The target was anti-sigma F factor antagonist, a small bacterial protein from Eubacteriales. The site was a mostly helical patch of its surface, and the binder was a 115-residue nanobody, numbered here straight along its chain rather than by an antibody scheme.

Target sequence: MDIATKTVNRNLIVNITGDIDHHSSDEIRNKIDKDIKRNNIKNIIFDFSNVSFMDSSGIGVIIGRYKLVEKQGGQVIACCIDGNIKRIFDVSGLSSILKTYKSCALALEALGGK

Starting nanobody: QVQLVESGGALVQPGGSLRLSCAASGFEDSEYIYRWYRQAPGKEREWVAGMITFIGSTSYEDSVKGRFTISRDDARNTVYLQMNSLKPEDTAVYYCNVIDDGSYWGQGTQVTVSS

This is the structural model for those sequences.
């Protein structure tokens, strides 16, 4: 599992390669939380284009970040949801919580990051 | 310390009803995703129902829609699964799952619907 982040204004784009599960969730959580503080992040965009699998531990990481930024008036957005990850989103209820977009460019546009 | 304990599993006849309980302790607030899963012998664990408390939504797997209802008692910090019109194919161990920042599972409770 590899995690890369990029800051665009107050938007943190998170690209995860591999599995989001109980083995990787702590590393992902810690990286994102540090970046939120260091860069005064308002919104988080999760890029799922390279995510192979996600379990309930991964769902917890996303929900925890959703609650964190919502308290500060921000939102969590998901992009590049396809295949098995889409089914996980639908079954877990993440589809009801997060706005989703086909690409990170569309997600940034929706946040007014043009 | 977070703990989940399921209860209410029993042997029932087809067409019968059961209410499962999931008692949750050690949580700091009431804003969670609650899910019920089940696992039949020789099969993979499957999602049955979910509740997202902080947006007030519930959802169900197609085969249980209209028969099963997920609900919560905030005063007791307990989640329920009301199962009506039970069928033999509902036979499984039922698991409670709670997601906040982490993910927590109970030990399961056995439901058997005799054919």
């Amino acid at each position: 599992m590899d995690i890369a982040t990029k800051t665009v204004n107050r938007n943190l784009i998170v690209n995860i390669t591999g599995d989001i599960d109980h083995h990787s969730s702590d590393e992902i959580r810690n990286k994102i939380d540090k970046d939120i503080k260091r860069n005064n992040i308002k919104n988080i965009i999760f890029d799922f284009s390279n995510v192979s699998f996600m379990d309930s531990s991964g769902i917890g990481v996303i929900i925890g970040r959703y609650k964190l930024v919502e308290k500060q008036g921000g939102q969590v957005i998901a992009c590049c949801i396809d295949g098995n990850i889409k089914r996980i989103f639908d079954v877990s209820g993440l589809s009801s919580i997060l706005k989703t977009y086909k690409s990170c460019a569309l997600a940034l546009e929706a946040l007014g990051g043009k | 310390q977070v703990q989940l304990v399921e209860s209410g599993g029993a042997l029932v006849q087809p067409g019968g009803s059961l209410r499962l309980s999931c008692a949750a302790s050690g949580f700091e607030d009431s804003e969670y995703i609650y899910r019920w899963y089940r696992q039949a012998p020789g099969k993979e664990r499957e999602w049955v129902a979910g509740m997202i408390t902080f947006i007030g939504s519930t959802s169900y797997e197609d085969s249980v829609k209209g028969r099963f209802t997920i609900s919560r008692d905030d005063a007791r910090n307990t989640v329920y699964l009301q199962m009506n019109s039970l069928k033999p194919e509902d036979t499984a161990v039922y698991y409670c799952n709670v997601i906040d920042d982490g993910s927590y599972w109970g030990q399961g409770t056995q439901v058997t619907v005799s054919s």

Every structure and binding outcome here is a computed prediction, with no affinity measurement behind it. Each round made a few replacements in the template, meaning the best design up to that point.

## Round 1: I33→N and N97→T

In the starting nanobody, I33 in CDR1 lay against the target's I63, while N97 in CDR3 grazed the target's S56. The variant's predicted grip was looser than before, and the template stayed. No reliable pose emerged. A polar amide may have suited the greasy I63 poorly, though the pair was not separated.

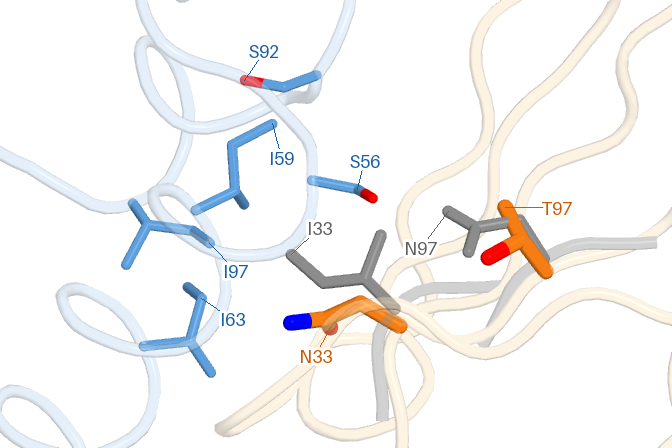
I33→N and N97→T on the earlier design's pose, near target S56, I59 and I63, with old side chains gray, new ones orange and target residues blue. Only one of the repeated predictions is pictured each time, with dashes for its possible hydrogen bonds; some don't hold up in repeat predictions, and the text doesn't count them.

## Round 2: I52→V and I99→Y

I52 in CDR2 rested on target G93 and I97, and I99 in CDR3 on target S56 and I59. Next to the template, this variant was predicted to bind worse, and it was dropped. Its placement was uncertain, so a gap left by valine or crowding by tyrosine remained guesses.

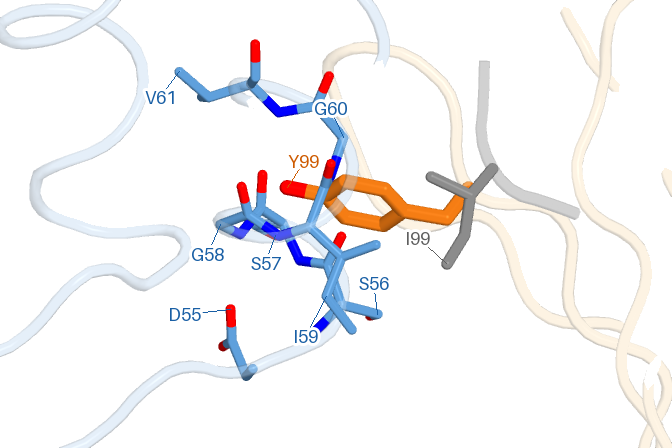
I99→Y laid onto the earlier pose, beside target S56, I59 and G60.

## Round 3: D29→Q, E31→R and I52→Y

In CDR1, D29 brushed the target's K67 and E31 made a backbone hydrogen bond to it. I52 still sat on target G93 and I97. The replacements lowered predicted affinity and were discarded. Again there was no trustworthy pose, but trading acids for a neutral and a positive residue near a lysine could have hurt.

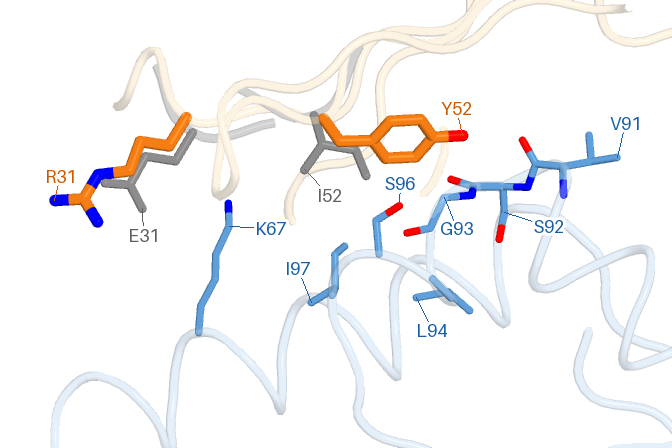
I52→Y and E31→R laid onto the earlier pose, with target K67, G93 and I97.

## Round 4: E28→T and E31→P

E28 in CDR1 had no lasting contact, while E31 had its backbone bond to target K67. Predicted affinity increased greatly, and this variant became the template.

Neither new residue did much directly: T28 stayed free and P31 only skimmed K67. Instead, binder S30 took over the backbone bond and Y32 settled onto target I63 and Y66, while W47 and I52 lost their earlier packing. Proline restricts the backbone and may have reshaped CDR1, though T28 could share the credit.

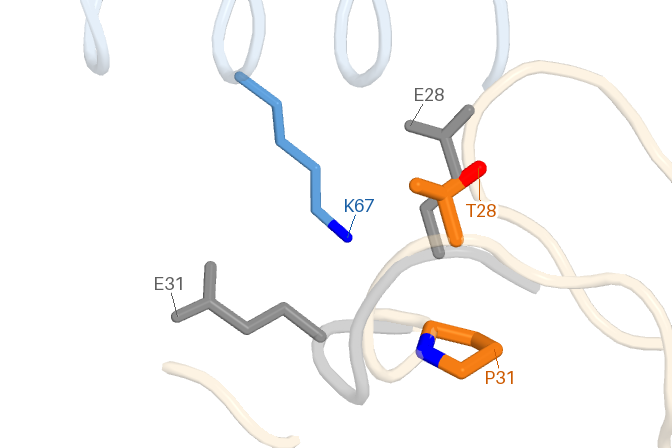
E31→P and E28→T near target K67, with the old binder laid onto the new pose.

## Round 5: I52→L and S57→F

I52 now leaned on target S92, and S57, also in CDR2, had no steady partner. After these replacements, predicted affinity was higher, and both were kept.

L52 reached target G93 and I97, and F57 covered target V91, S92 and G93. Framework residue W47 regained target V91, although S30 lost its bond. Glycine leaves the backbone exposed, which probably offered these hydrophobic side chains a flat surface.

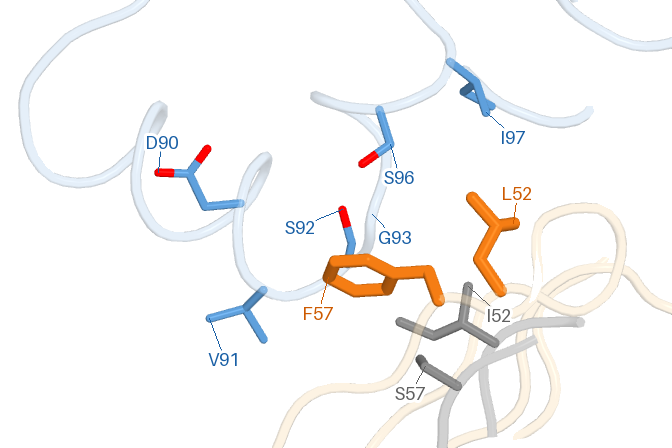
I52→L and S57→F beside target V91, S92, G93 and I97.

## Round 6: F54→S and F57→M

In CDR2, F54 lay on target Y66 and I97, and F57 spanned target V91 to G93. For this variant, predicted affinity declined, so the template stood. S54 hardly reached I97, M57 held only G93, and binder L52 slipped off I97. Removing both rings likely left too much surface uncovered.

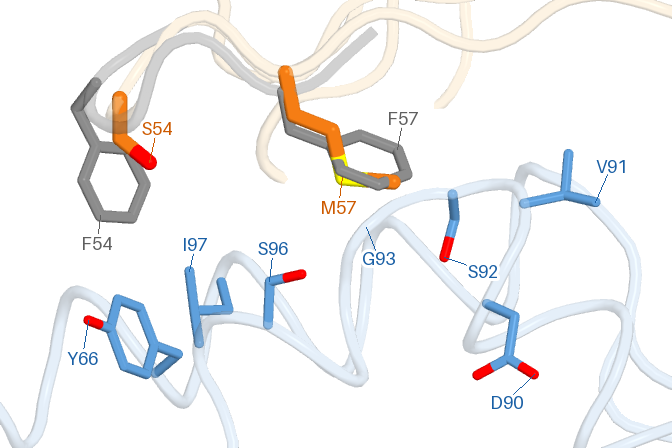
F54→S and F57→M with target Y66, G93 and I97.

## Round 7: F57→W and G102→L

F57 covered target V91 to G93, while G102 in CDR3 lightly touched target R29 and G60. The modelled grip was looser, and neither replacement stayed. W57 kept the same partners and L102 merely grazed R29, but binder L52 lost target I97. Perhaps the larger ring displaced its neighbor.

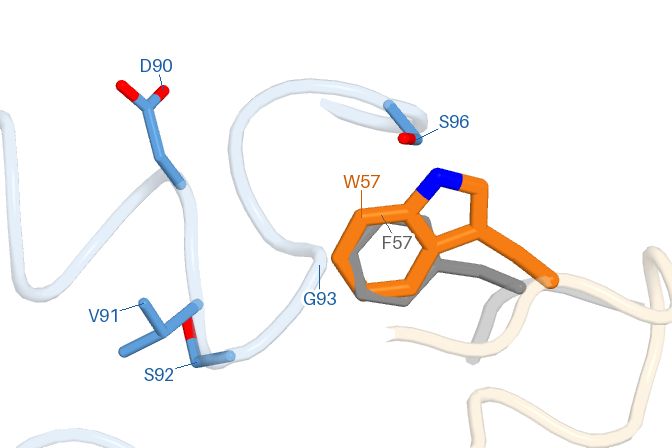
F57→W over target V91, S92 and G93.

## Round 8: Y32→F and Y34→W

Y32 nestled against target I63, Y66 and K67, whereas nearby Y34 made no regular contact. Compared with the template, the variant was expected to bind worse and was set aside. F32 kept the same partners and W34 gained none, so the contacts did not explain the loss.

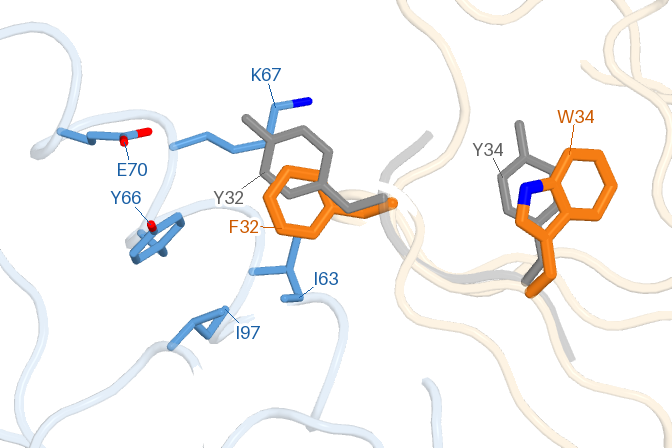
Y32→F and Y34→W, with target I63, Y66 and K67.

## Round 9: I33→L, I55→T and G102→Y

I33 by now only skirted target I59 and S92, I55 in CDR2 rested on target I97, and G102 brushed target R29 and G60. Together the replacements raised predicted affinity, giving a new template.

L33 packed against target I63, and Y102 against R29, a common pairing of aromatic ring and arginine. These gains apparently outweighed T55's fainter contact and binder F57's loss of target V91.

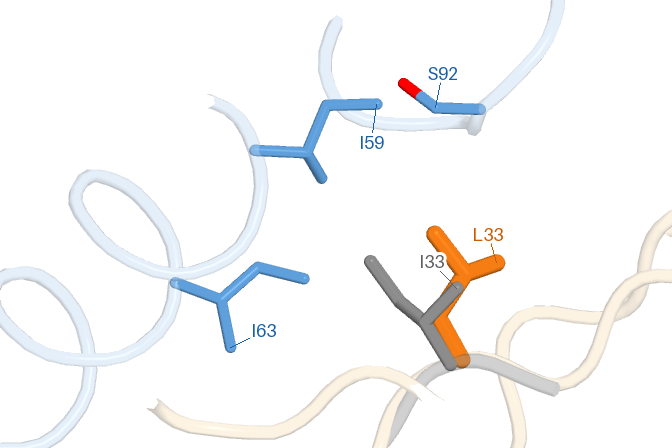
I33→L among target I59, I63 and S92.

## Round 10: Y32→F and F54→K

Y32 sat against target I63, Y66 and K67, and F54 against target Y66 and I97. Computed affinity increased, and both replacements were carried forward.

F32 added I97 to its partners. K54 stayed on Y66 and formed a salt bridge with target E70, plausibly because lysine offers both a greasy stem and a charged tip. Binder D29 also paired with target K67, while binder T55 hydrogen-bonded to target S96 and F57 packed on it. Since Y32→F had also appeared in round 8, its value may depend on its neighbors.

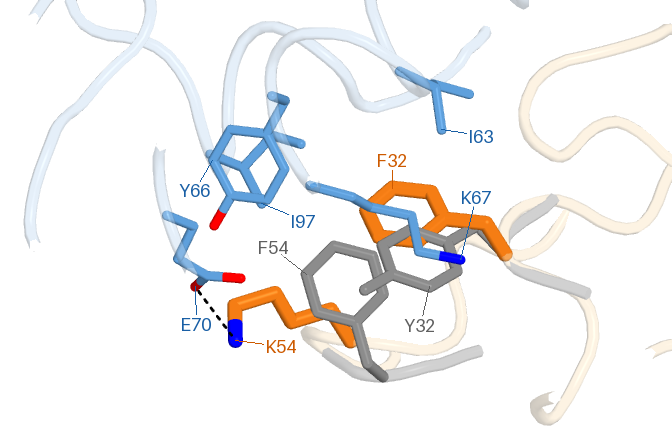
Y32→F and F54→K beside target I63, Y66, E70 and I97.

## Round 11: L52→P and T55→P

L52 lay on target G93 and I97, and T55 hydrogen-bonded to target S96. Afterward, predicted affinity was far lower, and the variant was rejected. Both prolines made only glancing contact, while binder K54 left target Y66 and F57 left target S92. The prolines probably distorted CDR2 as a whole.

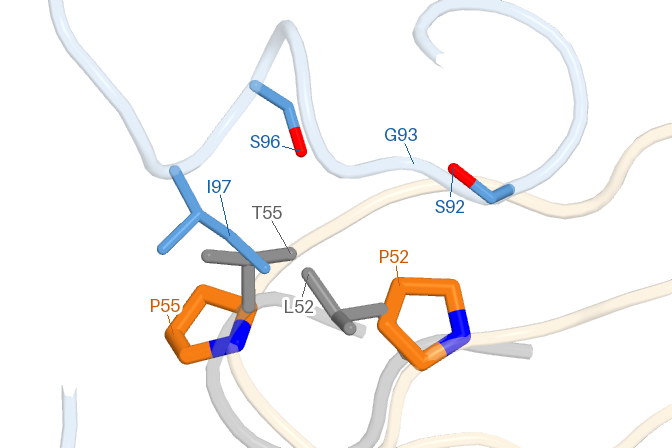
L52→P and T55→P near target G93, S96 and I97.

## Round 12: I99→G and S103→W

In CDR3, I99 fitted against target S56, I59 and I63, and S103 hydrogen-bonded to S56. Predicted affinity declined sharply, leaving the template in place. G99 held nothing steadily, W103 touched S56 without the bond, and binder L33 and F57 lost contacts too. Stripping the side chain from 99 likely opened a hydrophobic hollow.

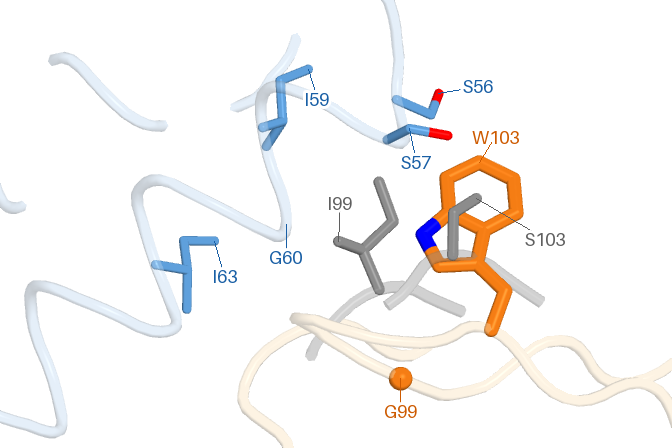
I99→G and S103→W with target S56, I59 and I63.

## Round 13: F57→M and S59→D

F57 covered target S92, G93 and S96, and S59 in CDR2 hydrogen-bonded to the backbone of target V91. The predicted grip loosened, and the pair was dropped. M57 again held only G93, and the bonds from binder positions 55 and 59 vanished. Aspartate cannot normally donate a hydrogen bond, and nearby target D90 may have repelled it.

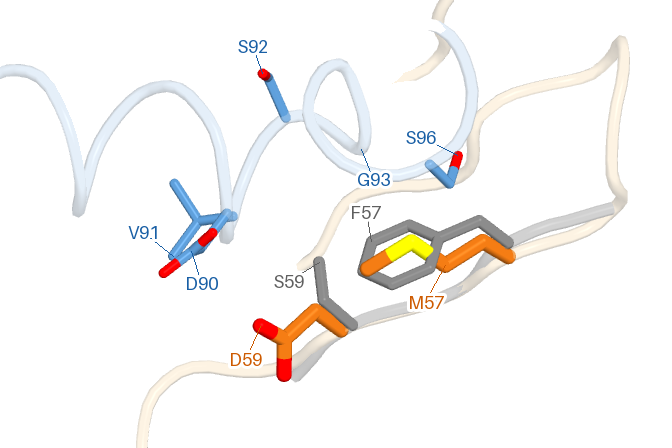
F57→M and S59→D beside target D90, V91 and G93.

## Round 14: T55→Q and N97→Y

T55 was bonded to target S96, while binder N97 just reached target S56. The variant was predicted to bind about as well as the template, which was retained. Q55 moved onto target I97, and binder Y102 gained a hydrogen bond to target D26. Y97 bonded to S56, but binder S103 lost its hold there, so gains and losses seemed to cancel.

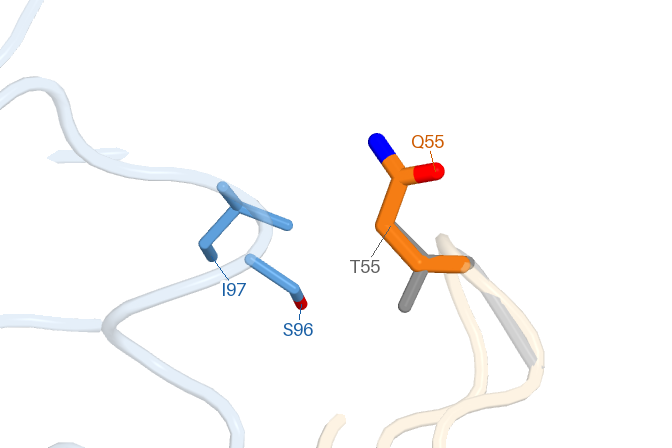
T55→Q next to target S96 and I97.

## Round 15: D29→N, F32→W and F57→P

D29 formed a salt bridge with target K67, F32 sat among target I63, Y66, K67 and I97, and F57 covered target S92, G93 and S96. The replacements lowered modelled affinity and were not kept. W32 preserved its partners, but neutral N29 let go and P57 scarcely met the surface. Binder K54 and I99 also lost packing, so the cost was probably shared.

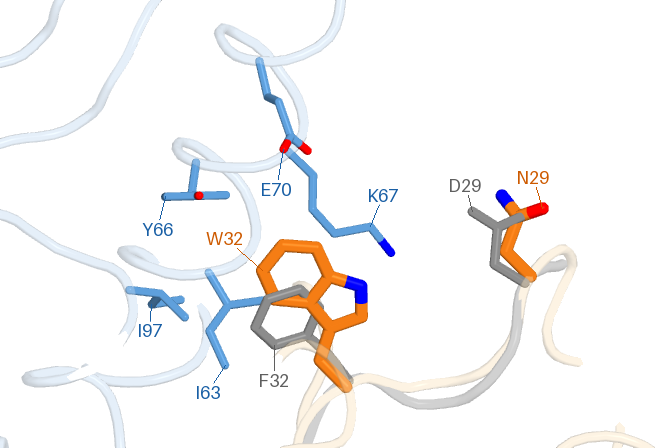
F32→W and D29→N with target I63, Y66 and K67.

## Round 16: T55→I, T58→K and Y102→R

T55 had its bond to target S96, T58 in CDR2 had no stable contact, and Y102 leaned on target R29. Predicted affinity was roughly maintained, and the template did not change. I55 packed on target S96 and I97, while K58 stayed free. R102 formed a salt bridge with target D26 but sat close to the positive R29, which may have offset the benefit.

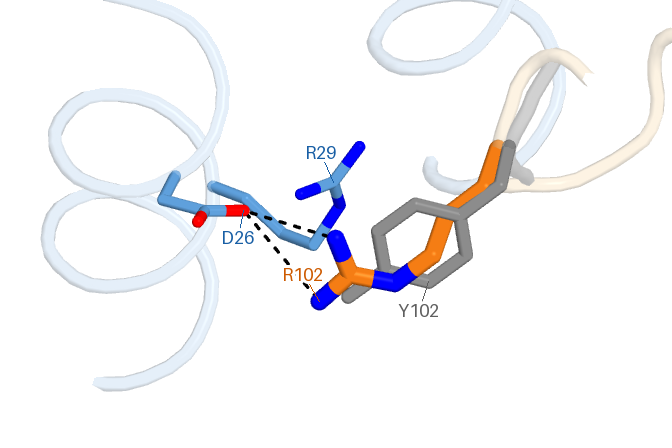
Y102→R with target D26 and R29.

## Round 17: D101→E and Y102→E

D101 in CDR3 formed salt bridges with target R29 and R65, bonded to R29 through the backbone, and tucked against target G64. Y102 lay along R29. After the replacements, expected affinity was lower, and both were discarded.

The longer E101 kept the polar links but lost G64. E102 paired with R29 yet approached the negative target D26, mirroring round 16: either charge here seemed to meet both a partner and a repellent neighbor.

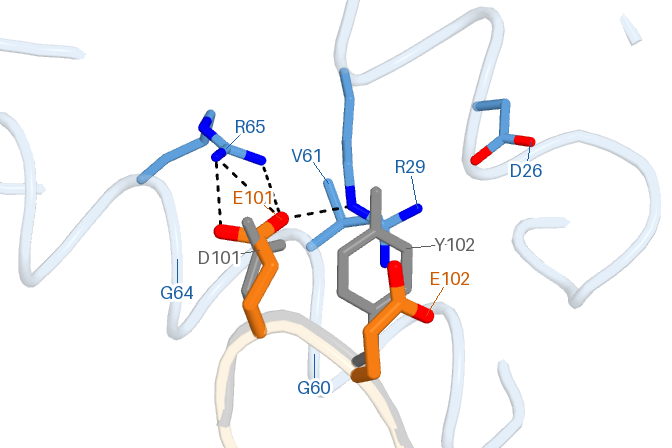
D101→E and Y102→E among target D26, R29, G64 and R65.

## Round 18: T55→Q and I99→T

T55 bonded to target S96, and I99 contacted target S56, I59 and I63. Predicted affinity declined, so the template remained. Q55 shifted to target I97, and the smaller, more polar T99 kept only I59. Because T55→Q had been tolerated in round 14, albeit with a different partner, I99→T was the likelier cause.

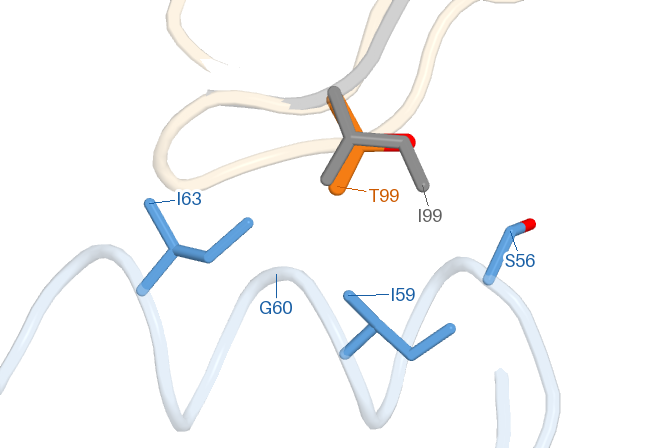
I99→T beside target S56, I59 and I63.

## What the target wants

The best design was the template from round 10, combining the replacements of rounds 4, 5, 9 and 10. It had a confidently modelled interface and was predicted to bind far better than the start.

Final nanobody: QVQLVESGGALVQPGGSLRLSCAASGFTDSPFLYRWYRQAPGKEREWVAGMLTKTGFTSYEDSVKGRFTISRDDARNTVYLQMNSLKPEDTAVYYCNVIDDYSYWGQGTQVTVSS

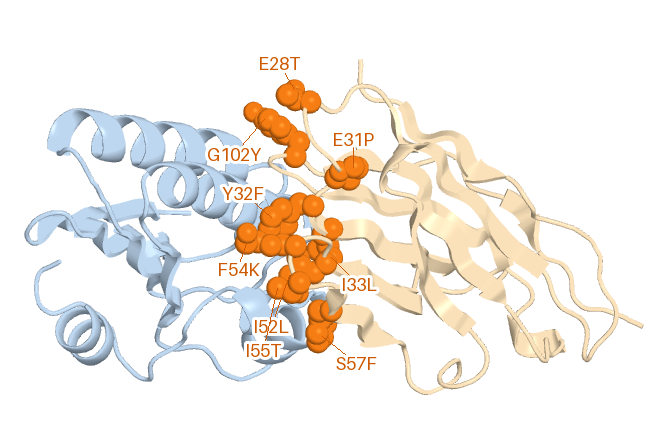
The final complex, with the target pale blue, the binder pale orange and side chains that differ from the start as orange spheres.

The predictions favored a hydrophobic center, with binder F32, L33 and I99 gathered around target I63, and L52, F57 and W47 covering the target's V91 to I97 stretch. They also favored T28 with P31, which appeared to position CDR1.

Around that center, they favored matched charges: binder D29 and D100 facing target K67, K54 facing target E70, and D101 facing target R29 and R65. Small hydroxyl side chains at binder 59 and 103 supplied hydrogen bonds, and an uncharged aromatic at 102 suited the mixed charges nearby. Binder position 55 was more forgiving.

Because replacements came in groups, the cautions are inferences. The predictions argued against shrinking binder I99, exchanging F57 for methionine, tryptophan or proline, putting prolines at 52 and 55, and placing acids at 59 or 102, near the target's own aspartates.